The target was a pyrroline-5-carboxylate reductase catalytic N-terminal domain-containing protein from Actinomadura.

Target sequence: MRFREPAAGAEARAPVIGIVGCGRMGTALAETFAAQRRPVLLASRDGRSASGLAERLPGAGAGGLERVAREADIVALASPLAAIQTEIAPRIRAHVVGKPVIDMSNPCGHDLLGHGSAAELIARLLPGGAVVKAFNCLSARQLAGVARGGVTLTVPIAGDDPRAKQAVRSIIEPAGLDVADAGGLPGSRWIEALAQLLMRLEKQPGPSDAVGFRLLRLIACEATWARP

Starting minibinder sequence: SEKKRKIYEKVIKVLERFLSENFSTDEMIKEIEEEKKLLEEHGDQFSWLYIYFDDLLQAVKSGADPDEIKDMMERIIKIIKKAMKEEEEDD

Every structure and outcome described here was predicted by computer, and none was measured in a laboratory.

The first candidate changed the binder's arginine 75 to asparagine. In helix 4, Arg75 had packed against the target's Asp111 and Leu113 and formed a salt bridge with Asp111. The mutation was predicted to impair binding severely, so the starting design remained the current lead. Asn75 touched the target's His110 and Leu113, and the binder's Tyr52 shifted its packing from Gln85 to Leu125 on the target. Small gains elsewhere apparently could not make up for the lost charge pair.

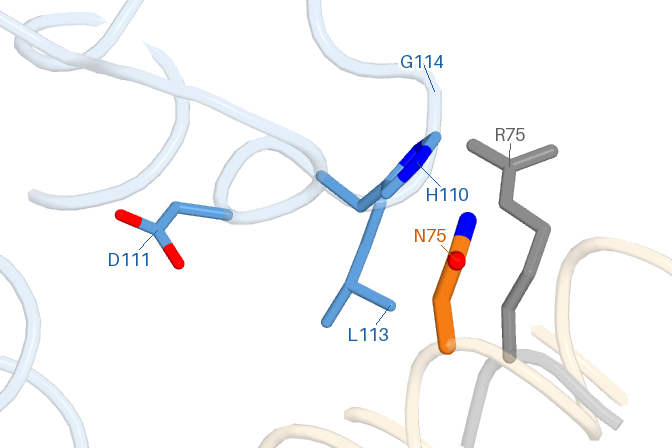
Arginine 75 to asparagine near target Asp111 and Leu113, with the old side chain gray, the new one orange and target residues blue. Here and below, any dashes link polar atoms that lie close in one sampled model; only those that persist from model to model count as bonds in the text.

The next candidate combined aspartate 44 to glutamine, tyrosine 52 to phenylalanine, aspartate 55 to glycine and arginine 75 to phenylalanine. Asp44, Asp55 and Arg75 had formed salt bridges with the target's Arg93, Arg124 and Asp111, respectively. Tyr52 had hydrogen-bonded to the target's Gln85, and Asp55 to its His115. The set was predicted to impair binding greatly. No reliable complex emerged, plausibly because so much polar pairing disappeared at once.

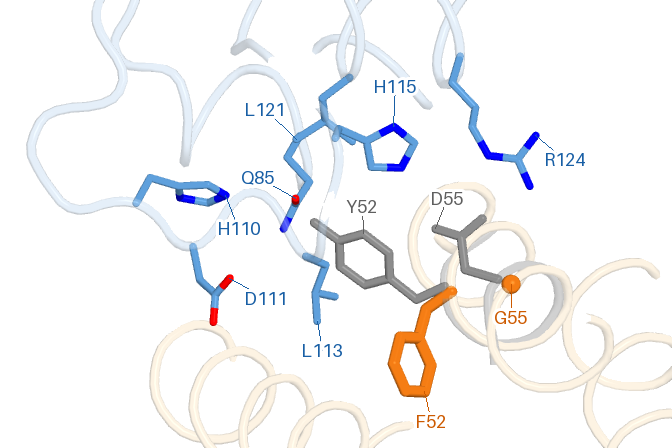
Tyrosine 52 to phenylalanine and aspartate 55 to glycine, overlaid on the lead's pose near target Gln85, His115 and Arg124.

Glutamine 45 to asparagine came with tyrosine 52 to methionine, aspartate 54 to alanine and isoleucine 79 to aspartate. On the target, Gln45 had grazed Thr86 and Pro90, Tyr52 had lain against Gln85, Leu113 and Leu121, Asp54 had paired with Arg124, and Ile79 had rested on Asp111 and Leu113. Predicted binding was badly impaired, and the binder's placement became uncertain. A new negative charge beside the target's Asp111 was one possible cause.

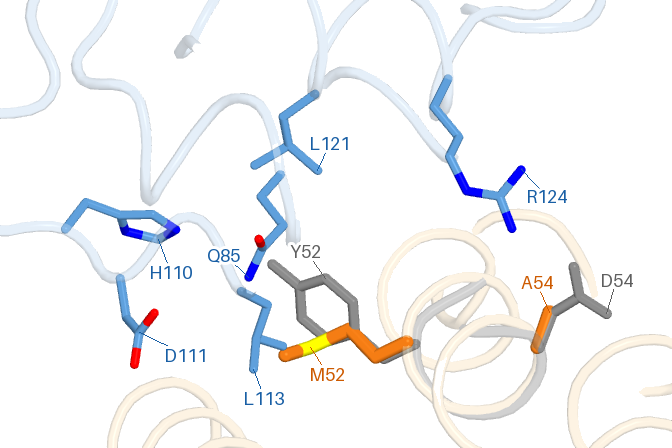
Tyrosine 52 to methionine and aspartate 54 to alanine, overlaid on the lead's pose near target Gln85, Leu113 and Arg124.

Another candidate carried glutamine 45 to leucine, serine 47 to phenylalanine, tryptophan 48 to glutamine and tyrosine 52 to leucine. These lay in or just before helix 3, where Ser47 had touched the target's Arg93 and Trp48 had covered its Gln85 and Thr86. Together they were predicted to impair binding sharply. The binder found no dependable position, perhaps because it had lost the broad rings of Trp48 and Tyr52.

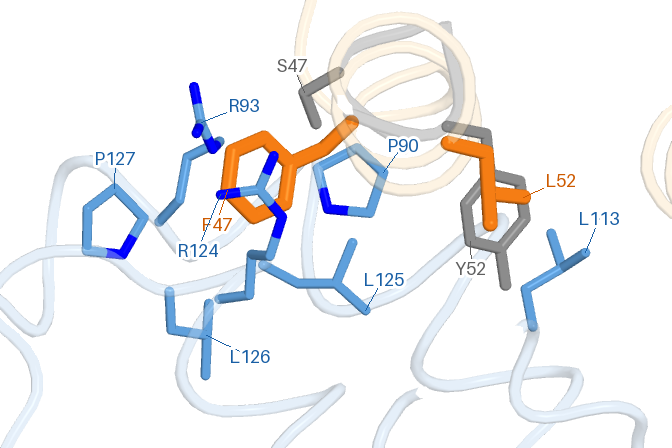
Tyrosine 52 to leucine and serine 47 to phenylalanine, overlaid on the lead's pose near target Pro90, Arg93 and Leu113.

Tyrosine 52 to asparagine was tested alone, replacing the ring that had reached the target's Gln85, Leu113 and Leu121. This was predicted to impair binding heavily and left no trustworthy complex. Asparagine was probably too short and polar to cover the leucines while reaching the glutamine.

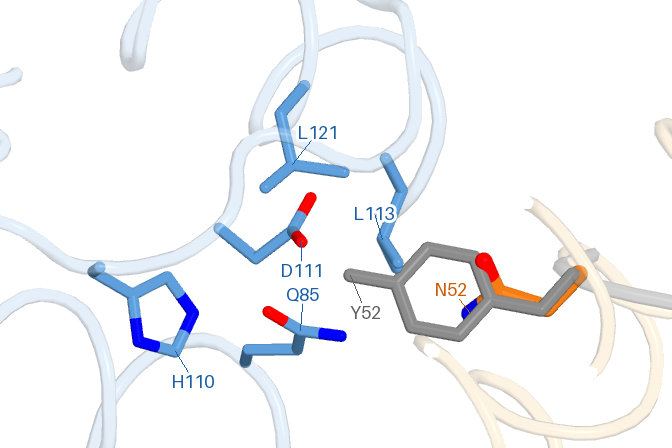
Tyrosine 52 to asparagine near target Gln85, Leu113 and Leu121.

Lysine 4 to histidine was combined with tyrosine 52 to threonine, arginine 75 to asparagine and isoleucine 79 to asparagine. Lys4, in helix 1, had formed a salt bridge with the target's Glu87, while the others had surrounded its Leu113. The candidate was predicted to impair binding severely, and its pose was unresolved. Shorter polar side chains likely covered that leucine poorly.

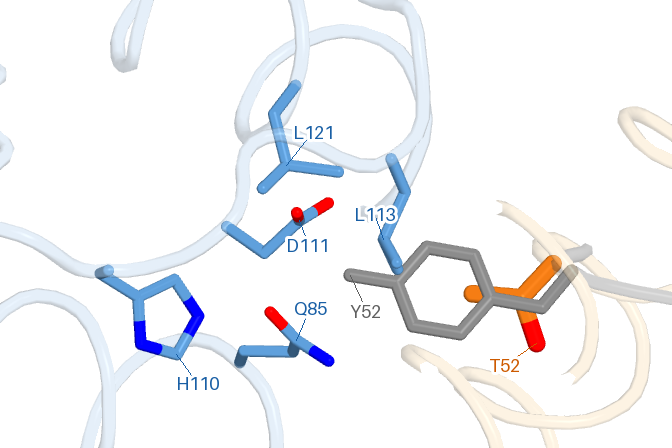
Tyrosine 52 to threonine near target Gln85, Leu113 and Leu121.

Aspartate 44 to tryptophan altered the loop residue that had paired with the target's Arg93. A large impairment of binding was predicted, with no credible docking. The lost negative charge, the added bulk or both could have been responsible.

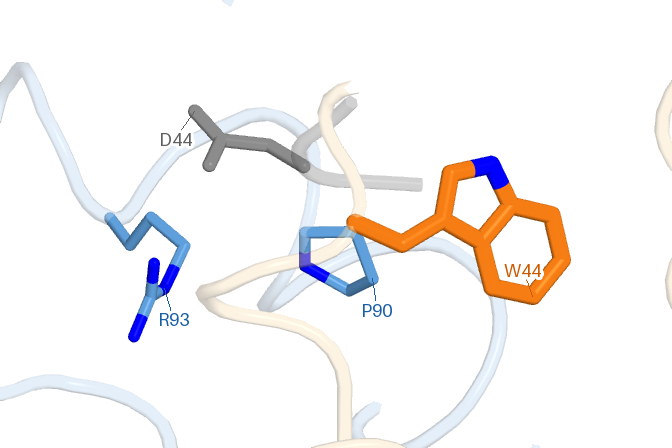
Aspartate 44 to tryptophan, overlaid on the lead's pose near target Pro90 and Arg93.

Isoleucine 51 to glutamine changed a helix 3 residue that had nestled against the target's Arg124 and Leu125. It was predicted to impair binding greatly, and the complex could not be placed reliably. A polar amide probably suited neither the leucine nor the hydrocarbon stem of the arginine.

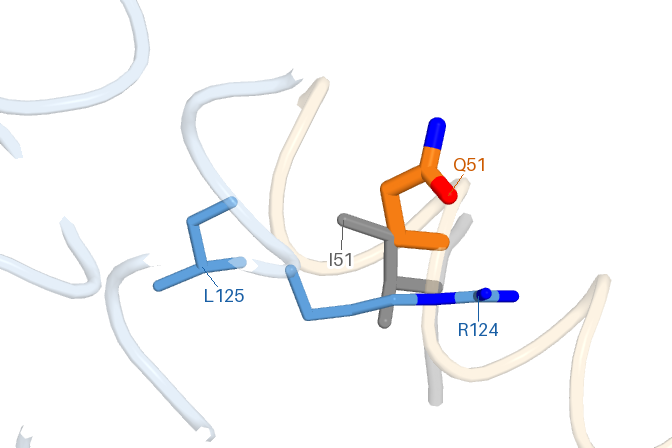
Isoleucine 51 to glutamine near target Arg124 and Leu125.

The following candidate joined serine 47 to proline, tyrosine 52 to lysine, arginine 75 to tyrosine and glutamate 87 to aspartate. The first three had contacted the target around Arg93, Gln85 and Asp111, and the binder's Glu87 had sat near the target's like-charged Glu87. Binding was predicted to be strongly impaired, with no settled arrangement. Proline may have distorted helix 3, although losing Tyr52 or Arg75 could have sufficed.

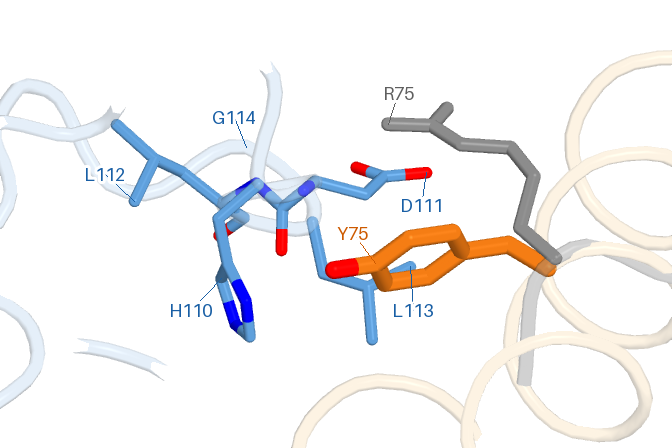
Arginine 75 to tyrosine, overlaid on the lead's pose near target Asp111 and Leu113.

Aspartate 44 to glutamate accompanied tyrosine 52 to leucine, aspartate 54 to histidine and aspartate 55 to tyrosine. Asp44 had paired with the target's Arg93, Tyr52 with its Gln85, and Asp54 and Asp55 with its Arg124. These mutations were predicted to impair binding drastically. The pose was doubtful, possibly in part because Arg124 had lost its acidic partners.

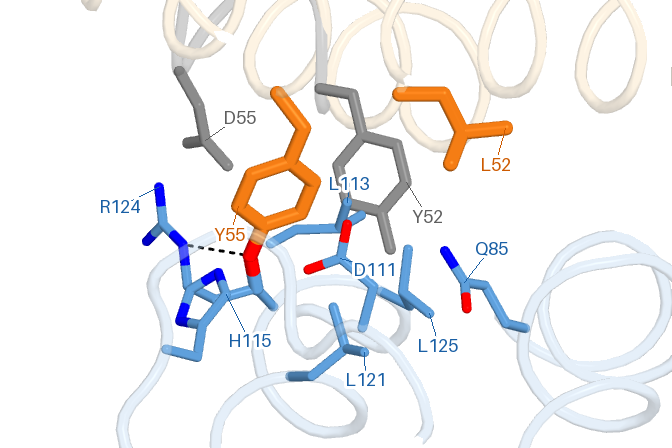
Aspartate 55 to tyrosine and tyrosine 52 to leucine near target Gln85, His115 and Arg124.

Lysine 4 to glutamate reversed the charge facing the target's Glu87. Predicted binding was essentially unchanged, and the current lead was kept. Glu4 made no lasting contact with the target, which suggested that the original salt bridge had contributed little.

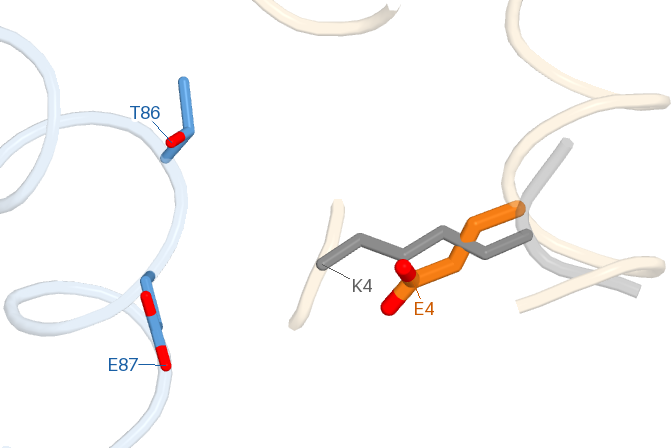
Lysine 4 to glutamate near target Thr86 and Glu87.

Arginine 75 to threonine put a small, neutral residue where the arginine had met the target's Asp111 and Leu113. The mutation was predicted to impair binding severely. Thr75 still packed against both but formed no salt bridge, and the binder's Ile76 lost its contact with Leu113. As with asparagine, packing apparently could not replace a long, positively charged side chain.

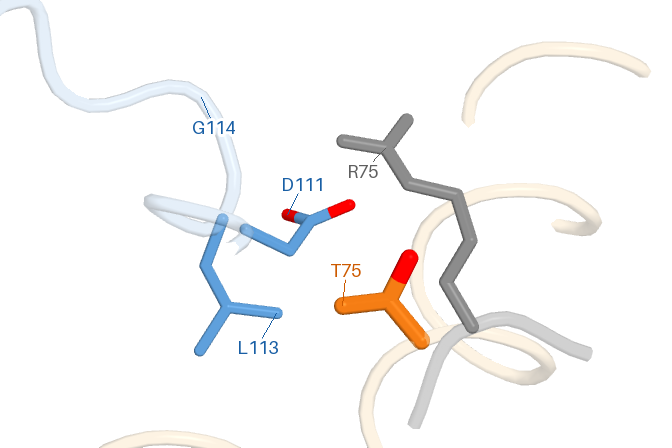
Arginine 75 to threonine near target Asp111 and Leu113.

Aspartate 54 to asparagine was tried with methionine 72 to tyrosine, isoleucine 79 to valine and glutamate 87 to alanine. On the target, Asp54 had paired with Arg124, Met72 had brushed Leu113, Ile79 had touched Asp111 and Leu113, and the binder's Glu87 had approached Glu87. The combination was predicted to impair binding greatly. Tyr72 and Val79 packed on the target's Leu113 and the like-charge pairing vanished, but Asn54 only skimmed Arg124. The binder's Asp55 also lost its hydrogen bond to the target's His115, and Ile76 slipped off Leu113. These losses probably outweighed the gains.

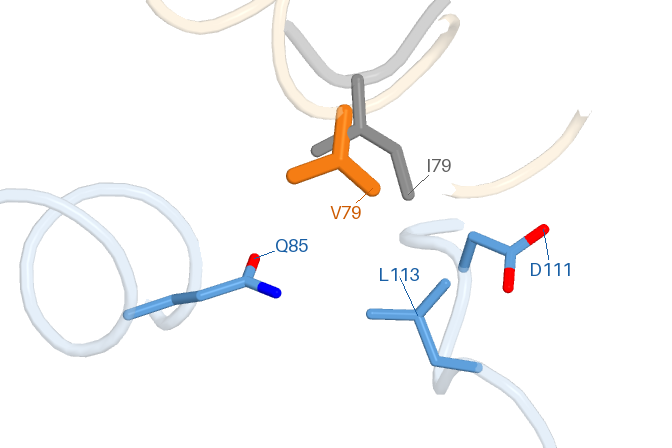
Isoleucine 79 to valine near target Gln85, Asp111 and Leu113.

Next came aspartate 54 to glycine, arginine 75 to leucine, isoleucine 76 to aspartate and isoleucine 79 to tyrosine. Asp54 had paired with the target's Arg124, and the others had lined its loop at Asp111 and Leu113. Predicted binding was heavily impaired, and no convincing complex formed. Lost salt bridges and an acid beside the leucine were plausible, inseparable causes.

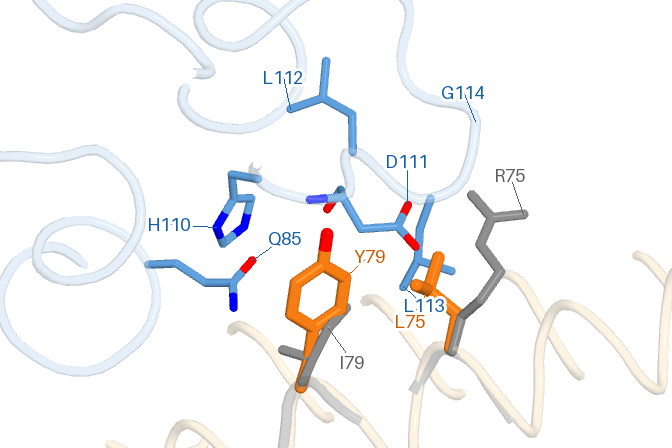
Isoleucine 79 to tyrosine and arginine 75 to leucine, overlaid on the lead's pose near target Asp111 and Leu113.

Serine 47 to valine changed a small helix 3 residue that had leaned on the target's Arg93. It was predicted to improve binding, and this candidate became the current lead. Val47 kept that contact and also reached the target's Pro90, so its compact, branched hydrocarbon likely filled space that serine had left open.

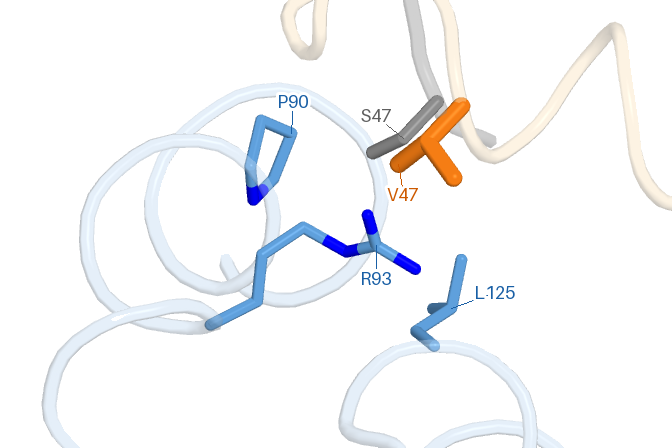
Serine 47 to valine near target Pro90, Arg93 and Leu125.

On that lead, isoleucine 51 to valine shortened the side chain facing the target's Arg124 and Leu125. This was predicted to leave binding about the same and was not carried forward. Val51 held the same contacts, suggesting that nonpolar character mattered more here than exact size.

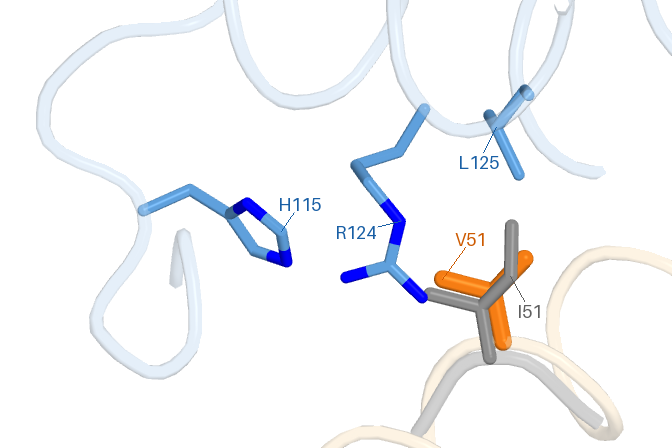
Isoleucine 51 to valine near target His115, Arg124 and Leu125.

A further candidate combined glutamine 45 to alanine, aspartate 65 to serine, glutamate 74 to asparagine and aspartate 90 to asparagine. Gln45 had grazed the target's Thr86 and Pro90, Asp65 and Glu74 had made no stable contact, and Asp90 had formed a salt bridge with the target's Arg45. The set was predicted to improve binding, and all four mutations entered the current lead. Ala45 still grazed the same residues, Ser65 and Asn74 stayed clear, and Asn90 packed against Arg45 without the charge pair. The contacts did not explain the gain, and no single mutation could be credited.

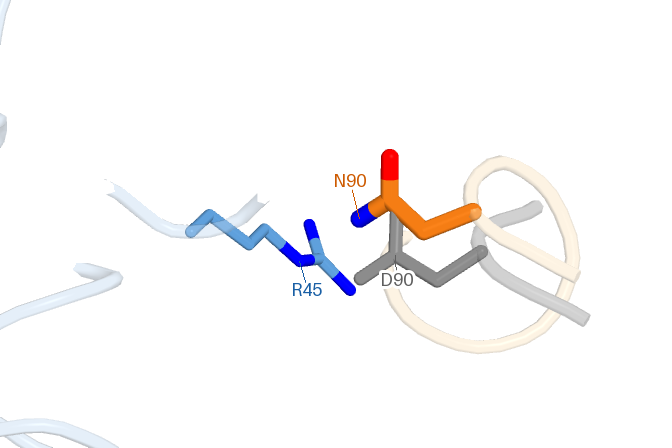
Aspartate 90 to asparagine near target Arg45.

Isoleucine 51 to valine was then tested on this lead, again opposite the target's Arg124 and Leu125. No appreciable change in binding was predicted, and isoleucine stayed. Val51 preserved the local packing, probably explaining the tolerance, although the binder's Asn90 lost touch with the target's Arg45.

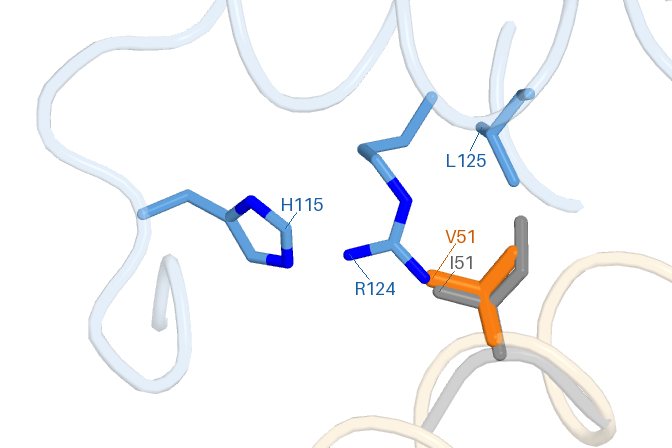
Isoleucine 51 to valine in the updated lead, near target His115, Arg124 and Leu125.

The best design overall carried Ala45, Val47, Ser65, Asn74 and Asn90. It was predicted to bind far better than the starting design, with a confidently modelled interface.

Final sequence: SEKKRKIYEKVIKVLERFLSENFSTDEMIKEIEEEKKLLEEHGDAFVWLYIYFDDLLQAVKSGASPDEIKDMMNRIIKIIKKAMKEEEEND

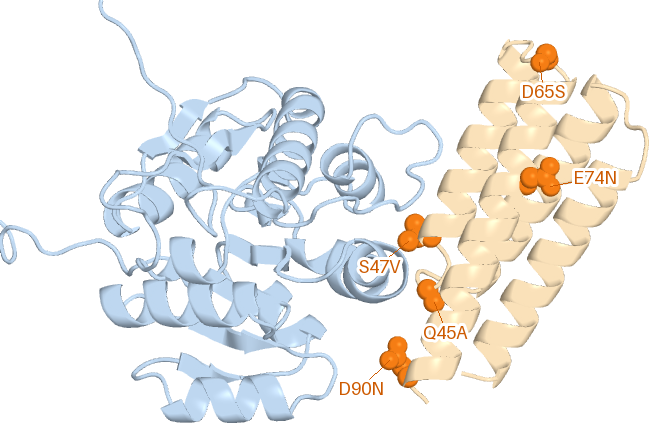
The final complex, with the target pale blue, the binder pale orange and side chains that differ from the start as orange spheres.

The predictions favored an interface carried by the binder's helices 3 and 4. They favored Tyr52 against the target's Gln85 and Leu113, a compact nonpolar residue at binder position 47 against Pro90 and Arg93, and isoleucine or valine at 51 against Arg124 and Leu125. They also favored Asp44 opposite the target's Arg93 and Arg75 opposite its Asp111. The binder's Trp48, Asp54, Asp55, Ile76 and Ile79 appeared worth keeping, though they were changed only in combinations, while the salt bridges from Lys4 and Asp90 seemed dispensable. The changes to avoid, by these predictions, were polar replacements at 51, small polar ones at 52, bulk in place of the acid at 44, and loss of the positive charge at 75.